Sequential substitutions in a helical minibinder against a polyketide cyclase/dehydrase from Actinomycetospora

The target was a polyketide cyclase/dehydrase from Actinomycetospora, possibly one domain of a longer protein.

Target sequence: MTRGQRGARIVPVTQTRFVATTIRRDWREVYAYAADPRHLVAWASGLAEARVSEDPDRPGTWLADSPMGRVEVVFAPPNDLGVLDHTVRLPDGVEVPNPLRVVPLGDGAEVVFHVRHRDGTSDEEFAADADHVARDLEALRRTLESG

Starting binder sequence: SEEEVEELVAGFREFVRRFLREVARREPGLDPEEAERELLELLRRFLRHAPSGVSISERAYMFYKMLMYLAPGAPWEEARESLERNVEAAERLR

Modelled complex:
Amino acid sequence: MTRGQRGARIVPVTQTRFVATTIRRDWREVYAYAADPRHLVAWASGLAEARVSEDPDRPGTWLADSPMGRVEVVFAPPNDLGVLDHTVRLPDGVEVPNPLRVVPLGDGAEVVFHVRHRDGTSDEEFAADADHVARDLEALRRTLESG
Amino acid sequence: SEEEVEELVAGFREFVRRFLREVARREPGLDPEEAERELLELLRRFLRHAPSGVSISERAYMFYKMLMYLAPGAPWEEARESLERNVEAAERLR
Repeated sequence: MTRGQRGARIVPVTQTRFVATTIRRDWREVYAYAADPRHLVAWASGLAEARVSEDPDRPGTWLADSPMGRVEVVFAPPNDLGVLDHTVRLPDGVEVPNPLRVVPLGDGAEVVFHVRHRDGTSDEEFAADADHVARDLEALRRTLESG
Repeated sequence: SEEEVEELVAGFREFVRRFLREVARREPGLDPEEAERELLELLRRFLRHAPSGVSISERAYMFYKMLMYLAPGAPWEEARESLERNVEAAERLR
């Protein structure tokens, strides 16, 4: 048996989409805005529905109320590389990673989200997820470019 | 299990009700009670067809994300059709 053949090759190669937007603001300003967990959670999940608070015992871990129960959002530590990766931990302990990067682009920024096709889910679900991310990135752009 | 499905549906009921009140504000012809029943039934179907290796919590999170996509004000009929297509695709796949 060679190269964990079917599983490893199929999942990493065929099932990632990069969804991006460009923002006409300095990339450090974009990073600083998006790195605030209050902005990121609200931006990605709808402002009116999220209550978030940092876990006092685990700095960097944020608690959010949701219809699924209490979820945890763990952010990458502050950095100078534009890394905004965050992991959503569901009540049953399942972790959903969300790679997110802010990249310098001239005088502005490019924001890139990695959308992954969860193995076993439909192509329609994957397309919907990508569309959701694209709308979130557009909302972020509008917010940052209007202010 | 059916118990887990119904627990998650119960957890979603108030959220779905609030979501549909906001939609009804934009679309006065919408019957929010009928829409709520339709939406919760779509949730039940979606949860019952979780793929192998996908926990019911992760599946509920997928549905939650689809609803948050609709929050920016898509017309209800379009939103409902999109959700239904995703649920039907899930049912065909597994």

Structures and outcomes alike were computed, not measured, so every statement about binding below is a prediction.

1. Round 1 combined two substitutions in the binder's helix 3, A60->L and Y61->I. Together they were predicted to weaken affinity for the target by a large margin, and the starting design remained the running best. In that design, Y61 packed against target residues M68, V88, L90 and V96, while A60 made only slight contact with M68. The variant's modelled placement was too uncertain for its new contacts to be read. Isoleucine is greasy but lacks tyrosine's aromatic ring, which may have mattered in this pocket; the larger L60 could equally have contributed.

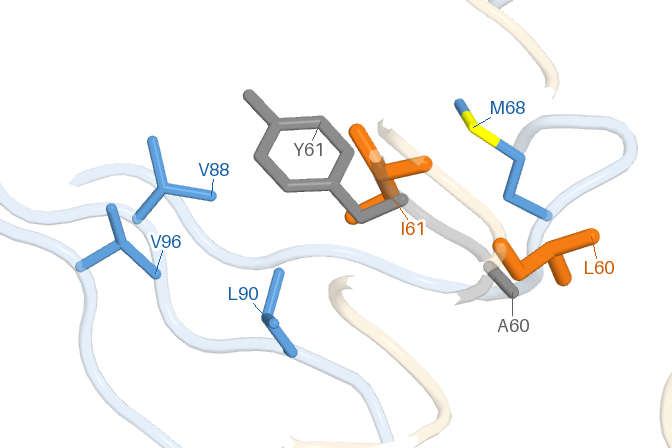
Close-up of Y61->I and A60->L with target residues M68, V88, L90 and V96; old side chains are gray, new ones orange and the target's residues blue. In every panel, a dashed line is a polar contact in that particular model; the text counts only contacts that most of the models share.

2. Round 2 tested E38->R in helix 2 with E58->L and Y61->L in helix 3. Seemingly, the variant's predicted affinity was lower than that of the running best, which was kept. E58 had formed a salt bridge with the target's R118 and packed on L90 and V94. L58 packed on V11 and R118 instead, and could not pair with the arginine's charge. L61 kept M68 and L90 but lost V88 and V96. Residue 38 had no steady target contact before or after. The lost charge pair and the smaller contact at position 61 are both plausible causes, and the round did not separate them.

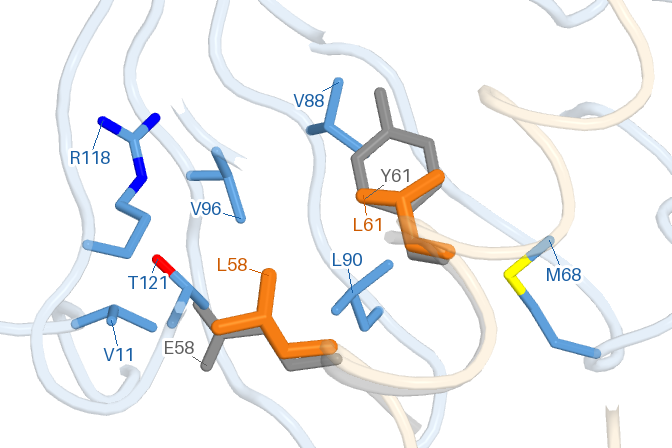
Close-up of Y61->L and E58->L with target residues V11, M68, V88, L90, V96, R118 and T121.

3. Round 3 paired F46->Y in helix 2 with P51->M in the loop before helix 3. Under these substitutions the interface was predicted to become weaker, and the running best stood. Y46 still packed on the target's E125 and added a hydrogen bond to it, while M51 packed on G120 and T121 just as P51 had. Elsewhere, K65 gained a salt bridge with D129, and M62 no longer packed on R118. On balance the contacts do not account for the decline.

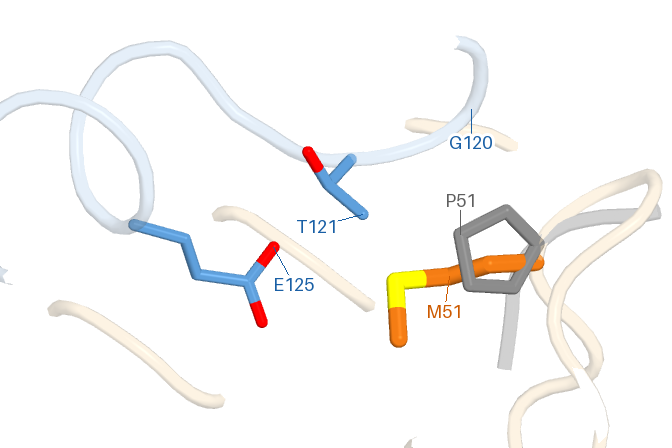
Close-up of P51->M with target residues G120, T121 and E125.

4. Round 4 combined E58->K in helix 3 with N86->S and R92->Y in helix 4. Predicted affinity decreased with the running best as reference, and the substitutions were dropped. K58 placed a positive charge near the target's R118, where E58 had supplied a negative one. In helix 4, the side chain of N86 had hydrogen-bonded to the backbone of E125 and R92 had formed a salt bridge with E124; S86 and Y92 made no steady target contact. Replacing attraction with repulsion at R118 is a likely contributor, although the helix 4 losses may have weighed as much.

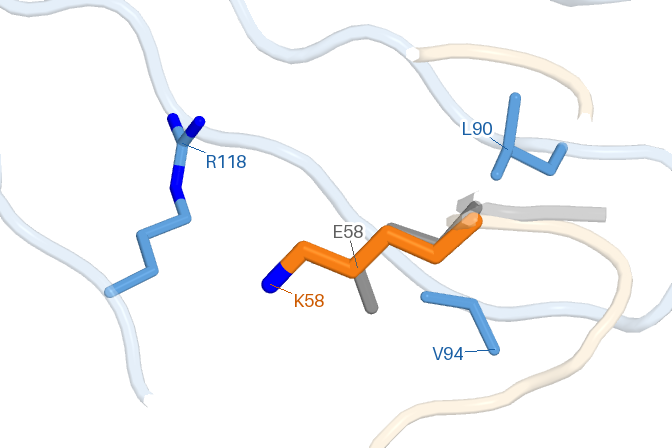
Close-up of E58->K with target residues L90, V94 and R118.

5. Round 5 made three substitutions in helix 3: E58->Q, K65->L and M68->V. Binding was predicted to be worse, so the running best was unchanged. Q58 is close to glutamate in size but neutral, and it kept only marginal contact with the target's L90, V94 and R118. L65 touched G46 and H132 lightly, and V68 moved from slight contact with G46 to packing on S45. The missing negative charge opposite R118 offers a reasonable explanation, but the other two substitutions cannot be excluded.

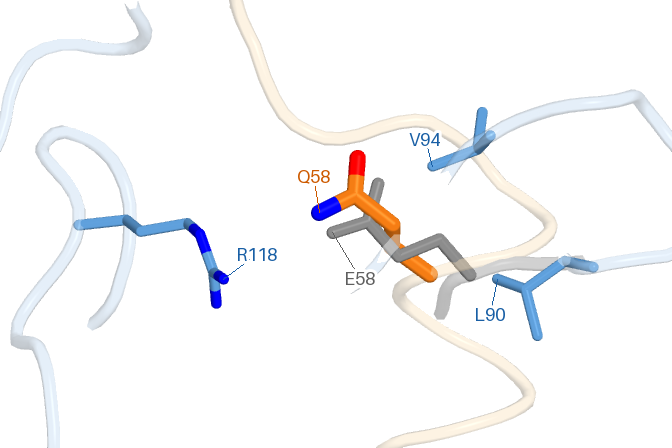
Close-up of E58->Q with target residues L90, V94 and R118.

6. Round 6 tested R59->L and Y64->F, both in helix 3. The pair was predicted to weaken affinity for the target and was not carried forward. F64 retained the packing of Y64 on P67 and M68 and extended it to G46 and L47. L59, by contrast, had no steady target contact, whereas R59 had formed a salt bridge with E125. The result may therefore reflect an acidic target residue left without a positively charged partner, though the loss of the hydroxyl at position 64 was not tested separately.

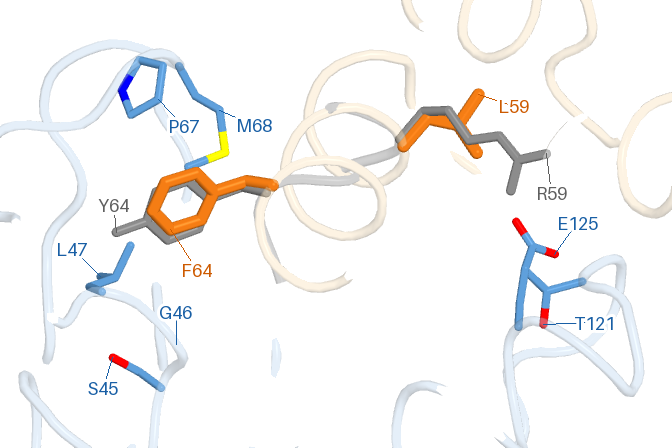
Close-up of Y64->F and R59->L with target residues S45, G46, L47, P67, M68, T121 and E125.

7. Round 7 joined V54->F in the loop before helix 3, E58->K in helix 3 and A89->M in helix 4. Seemingly, the variant's predicted affinity was far lower than that of the running best, which was retained. Before the change, V54 packed on the target's R118, E58 paired with that same arginine, and A89 packed on E124. The new complex was not modelled reliably enough to assign contacts. Bringing lysine toward R118 would again set like charges against each other, but the two bulkier side chains may also have disturbed the fit.

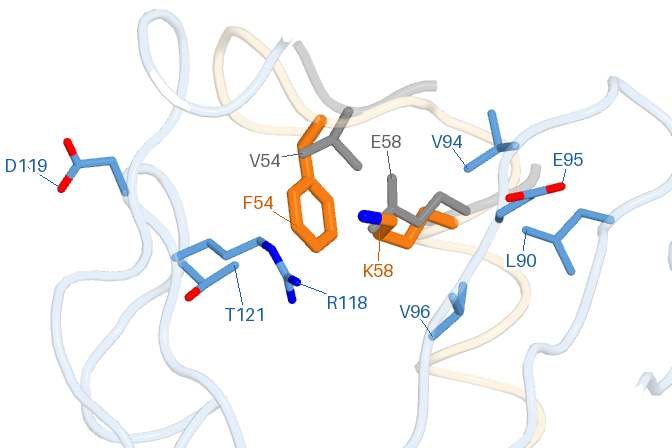
Close-up of E58->K and V54->F with target residues L90, V94, E95, V96, R118, D119 and T121.

8. Round 8 brought together F12->W in helix 1, R59->Q in helix 3 and N86->D in helix 4. Under them the interface was predicted to become much weaker, and the running best was left as it was. F12 had packed on P67 and M68, R59 had paired with E125, and N86 had hydrogen-bonded to the backbone of E125. No dependable placement emerged for the variant. Two of the changes made the binder less positive or more negative beside the target's acidic E124 and E125, a plausible source of trouble; the effect of W12 could not be judged here.

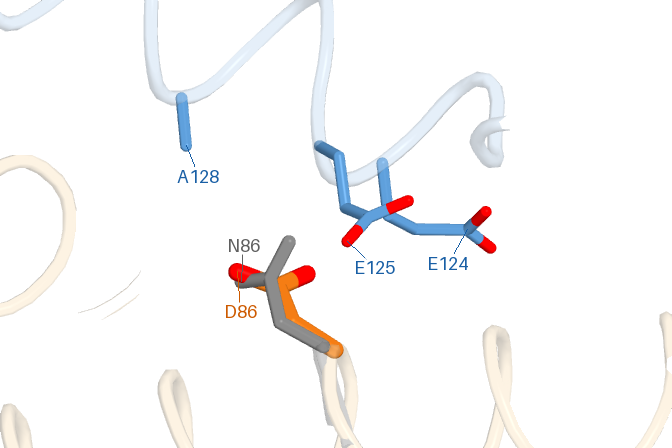
Close-up of N86->D, with the variant laid onto the earlier design's pose, beside target residues E124, E125 and A128.

9. Round 9 tested F12->D in helix 1 and R94->I near the binder's C-terminus. Predicted affinity decreased sharply relative to the running best, and neither substitution was kept. F12 had packed on the target's P67 and M68, whereas R94 had no steady contact to lose. The variant's pose was too uncertain to interpret directly. Still, aspartate is small and charged, a poor replacement for an aromatic ring against proline and methionine, and this is the likelier reason for the decline.

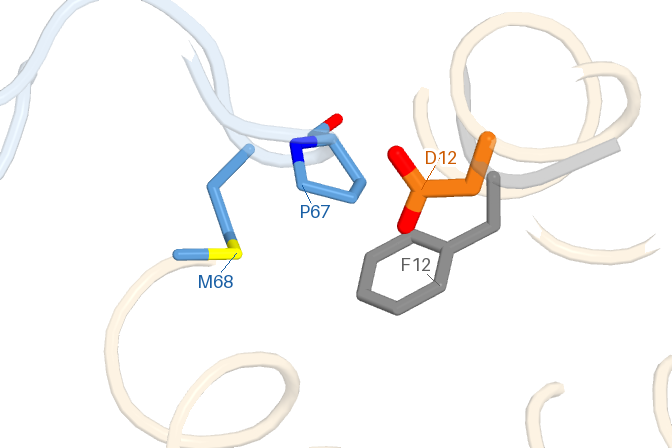
Close-up of F12->D, with the variant laid onto the earlier design's pose, beside target residues P67 and M68.

10. Round 10 combined F12->M in helix 1 with Y69->A in helix 3. Binding was predicted to be far worse, and the running best carried on unaltered. Y69 had packed on the target's D131, H132 and R135, and F12 on P67 and M68. The model gave no trustworthy placement for M12 or A69. Alanine removes nearly all of tyrosine's contact surface, which probably hurt, while methionine is greasy but not aromatic; the two effects remain entangled.

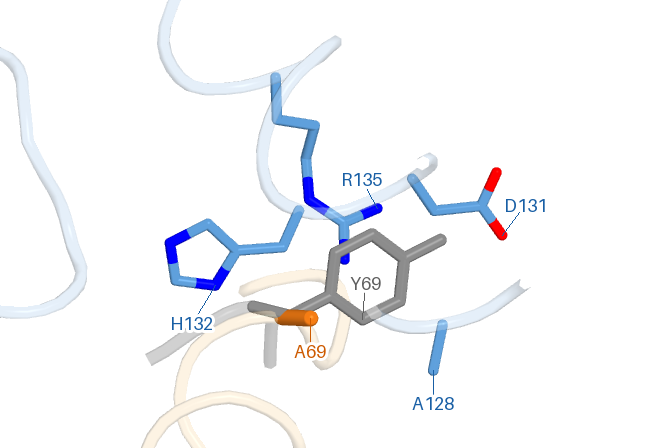
Close-up of Y69->A with target residues A128, D131, H132 and R135.

11. Round 11 paired F46->K in helix 2 with P51->G in the loop before helix 3. The pair was predicted to improve affinity for the target and became the new running best. K46 formed a salt bridge with E125, which F46 had only packed against. G51 gave up the packing of P51 on G120 and T121 but formed a hydrogen bond between its backbone and that of G120. R59 lost its own salt bridge with E125, so K46 appears to have taken over as the partner for that acid. The separate contribution of G51 is unknown.

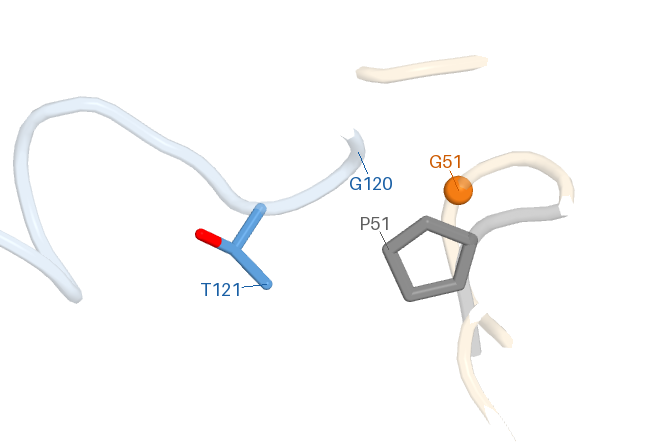
Close-up of P51->G with target residues G120 and T121.

12. Round 12 added F12->W in helix 1 and N86->Y in helix 4 to the new running best. Seemingly, the variant's predicted affinity was far lower, and the design from round 11 was kept. The local contacts looked favorable: W12 still packed on P67 and M68, and its side chain hydrogen-bonded to the backbone of P67, while Y86 packed on A128 where N86 had made only slight contact with E125. Elsewhere, L8 lost M68, and V54 lost R118 and T121. These losses seem modest beside so large a decline, which the contacts do not fully explain.

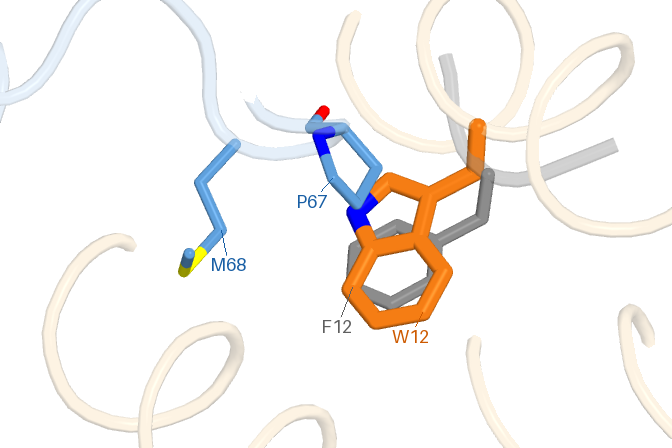
Close-up of F12->W with target residues P67 and M68.

13. Round 13 tested F12->W and N86->Y again, now with A50->G in the loop before helix 3. Under this trio the interface was predicted to become stronger, and it was adopted as the running best. W12 hydrogen-bonded to the backbone of P67 and packed on it, Y86 packed on E124 and A128, and M66 now packed on E125 and A128. G50 itself made only slight contact with G120. Because round 12 differed only in lacking A50->G, that substitution separated the two outcomes. Glycine's small size and flexibility may have let the loop accommodate the larger aromatics.

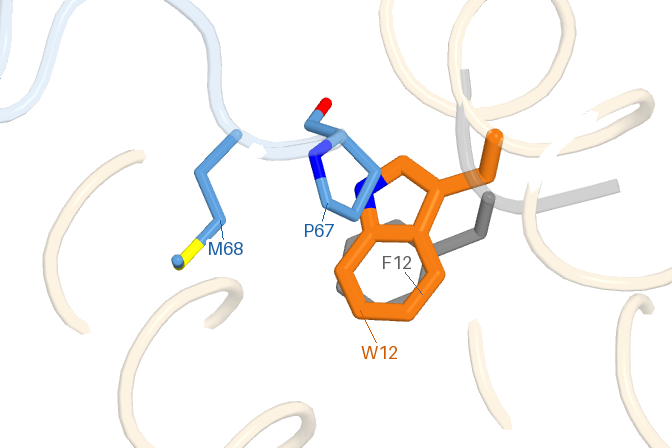
Close-up of F12->W with target residues P67 and M68.

14. Round 14 combined K65->T in helix 3 with A90->H in helix 4. Predicted affinity decreased greatly with the running best as reference, and both substitutions were discarded. K65 had formed a salt bridge with the target's D129, while A90 had only light contact with S122 and E125. The variant's placement could not be trusted. Threonine carries no charge to pair with D129, which may explain part of the loss, but the bulkier H90 was not tested alone.

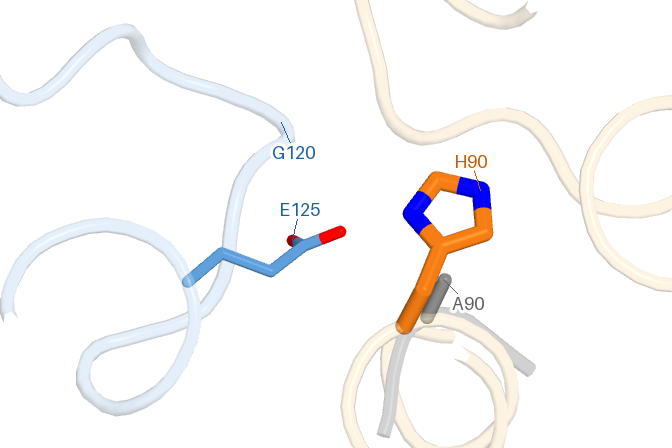
Close-up of A90->H with target residues G120 and E125.

15. Round 15 tested F15->L in helix 1, S57->K in helix 3 and Y86->F in helix 4. Binding was predicted to be far worse, and the running best did not change. L15 still packed on P67, and F86 kept E124 and A128 while adding E125. K57 held on to D92 but lost the packing of S57 on L90. Hydrogen bonds from W12 to the backbone of P67 and from the backbone of G53 to R118 also disappeared. The scattered losses fit a weaker interface, without identifying which substitution caused them.

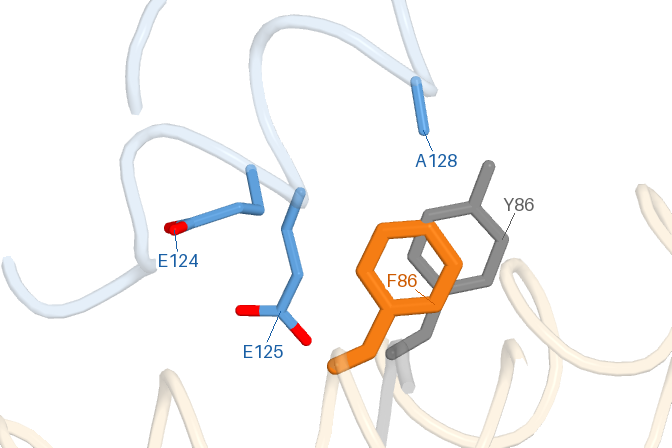
Close-up of Y86->F with target residues E124, E125 and A128.

16. Round 16 paired S57->G in helix 3 with Y86->F in helix 4. The pair was predicted to weaken affinity for the target and was set aside. G57 formed a backbone hydrogen bond to D92 but, having no side chain, no longer packed on L90 or D92. F86 again packed on E124, E125 and A128, and W12 gained M68. The lost side-chain contact at position 57 is the more visible deficit, although removal of the hydroxyl at position 86 may have played a part.

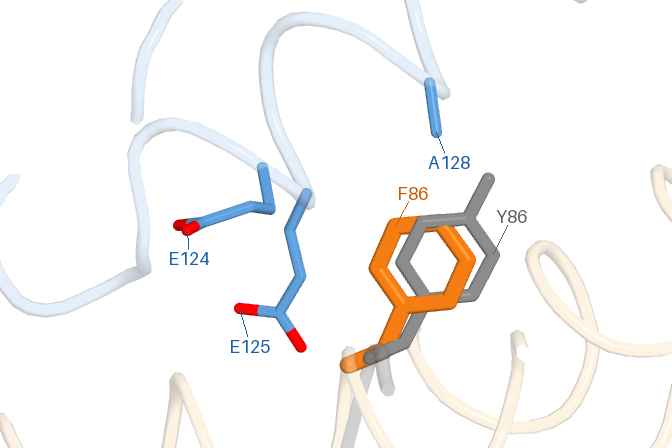
Close-up of Y86->F with target residues E124, E125 and A128.

17. Round 17 combined F15->V in helix 1 with M66->R and M68->Y in helix 3. Seemingly, the variant's predicted affinity was lower than that of the running best, which was retained. V15 still packed on P67, with a smaller side chain, and Y68 kept E49 while adding A48. R66 packed on H132 and gave up the contacts of M66 with E125 and A128; Y86 also lost E124. The loss of packing around E124, E125 and A128 may be responsible, but no single substitution can be blamed.

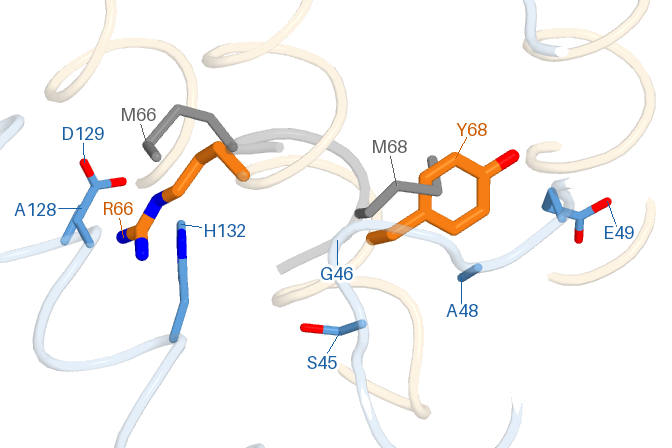
Close-up of M66->R and M68->Y with target residues S45, G46, A48, E49, A128, D129 and H132.

18. Round 18 tested E22->R in helix 1 and S57->Y in helix 3. Under these substitutions the interface was predicted to become stronger, and the variant became the running best. R22 formed a salt bridge with the target's E49, where E22 had made no steady contact. Y57 kept the packing of S57 on L90 and D92 and extended it to P91. W12 and A60 also gained packing on M68. Opposite charges at E49 and a larger aromatic surface near L90 both suit their surroundings, but their shares of the gain were not separated.

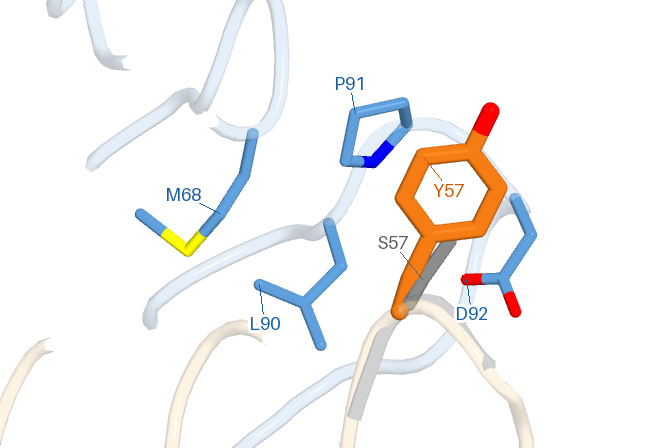
Close-up of S57->Y with target residues M68, L90, P91 and D92.

The round 18 variant was the overall best, with a predicted affinity far above that of the starting design. It carried E22->R, F46->K, A50->G, P51->G, F12->W, S57->Y and N86->Y.

Final binder sequence: SEEEVEELVAGWREFVRRFLRRVARREPGLDPEEAERELLELLRRKLRHGGSGVSIYERAYMFYKMLMYLAPGAPWEEARESLERYVEAAERLR

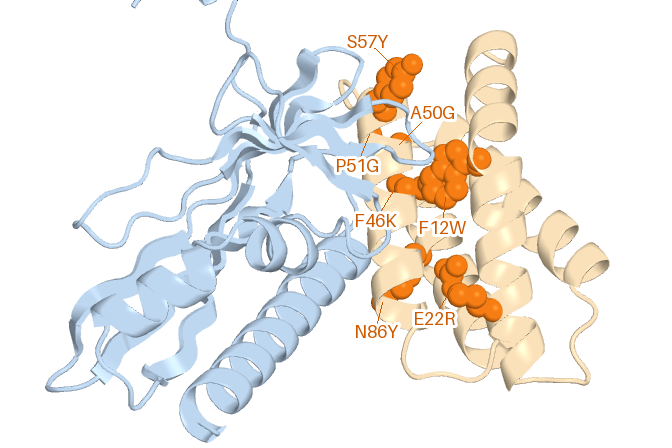
The whole final complex, with the target pale blue, the binder pale orange and the side chains that differ from the start shown as orange spheres.

What this target wants from a binder

The predictions favor an aromatic, greasy center bordered by well-placed charges. Binder position 12 faces the target's P67 and M68 and seems to want an aromatic side chain: aspartate and methionine appeared only in much weaker variants, and tryptophan succeeded only alongside G50. Tyrosine is the safest choice at position 61, against M68, V88, L90 and V96, since leucine and isoleucine both accompanied losses. At position 57, tyrosine was favored near L90, P91 and D92, while lysine and glycine were not.

Charge should complement the target. Position 58 calls for glutamate opposite R118; leucine, glutamine and lysine all came with weaker predicted binding, though never alone. The acidic residues E49, E124, E125 and D129 favor positive partners, supplied in the final design by R22, R92, K46 and K65. R59 appeared dispensable as a partner for E125 once K46 was present.

Small residues suit the loop near G120, where glycines at positions 50 and 51 were carried forward and methionine at 51 was not. Tyrosine at 86 was kept beside E124 and A128, but phenylalanine there was tested only together with changes at 57, so the value of the hydroxyl is unsettled. The main things to avoid are positive charge near R118, extra negative charge near E124 and E125, and the loss of large side chains from the greasy center. Most substitutions were tested in combination, so these remain predicted preferences, not isolated effects.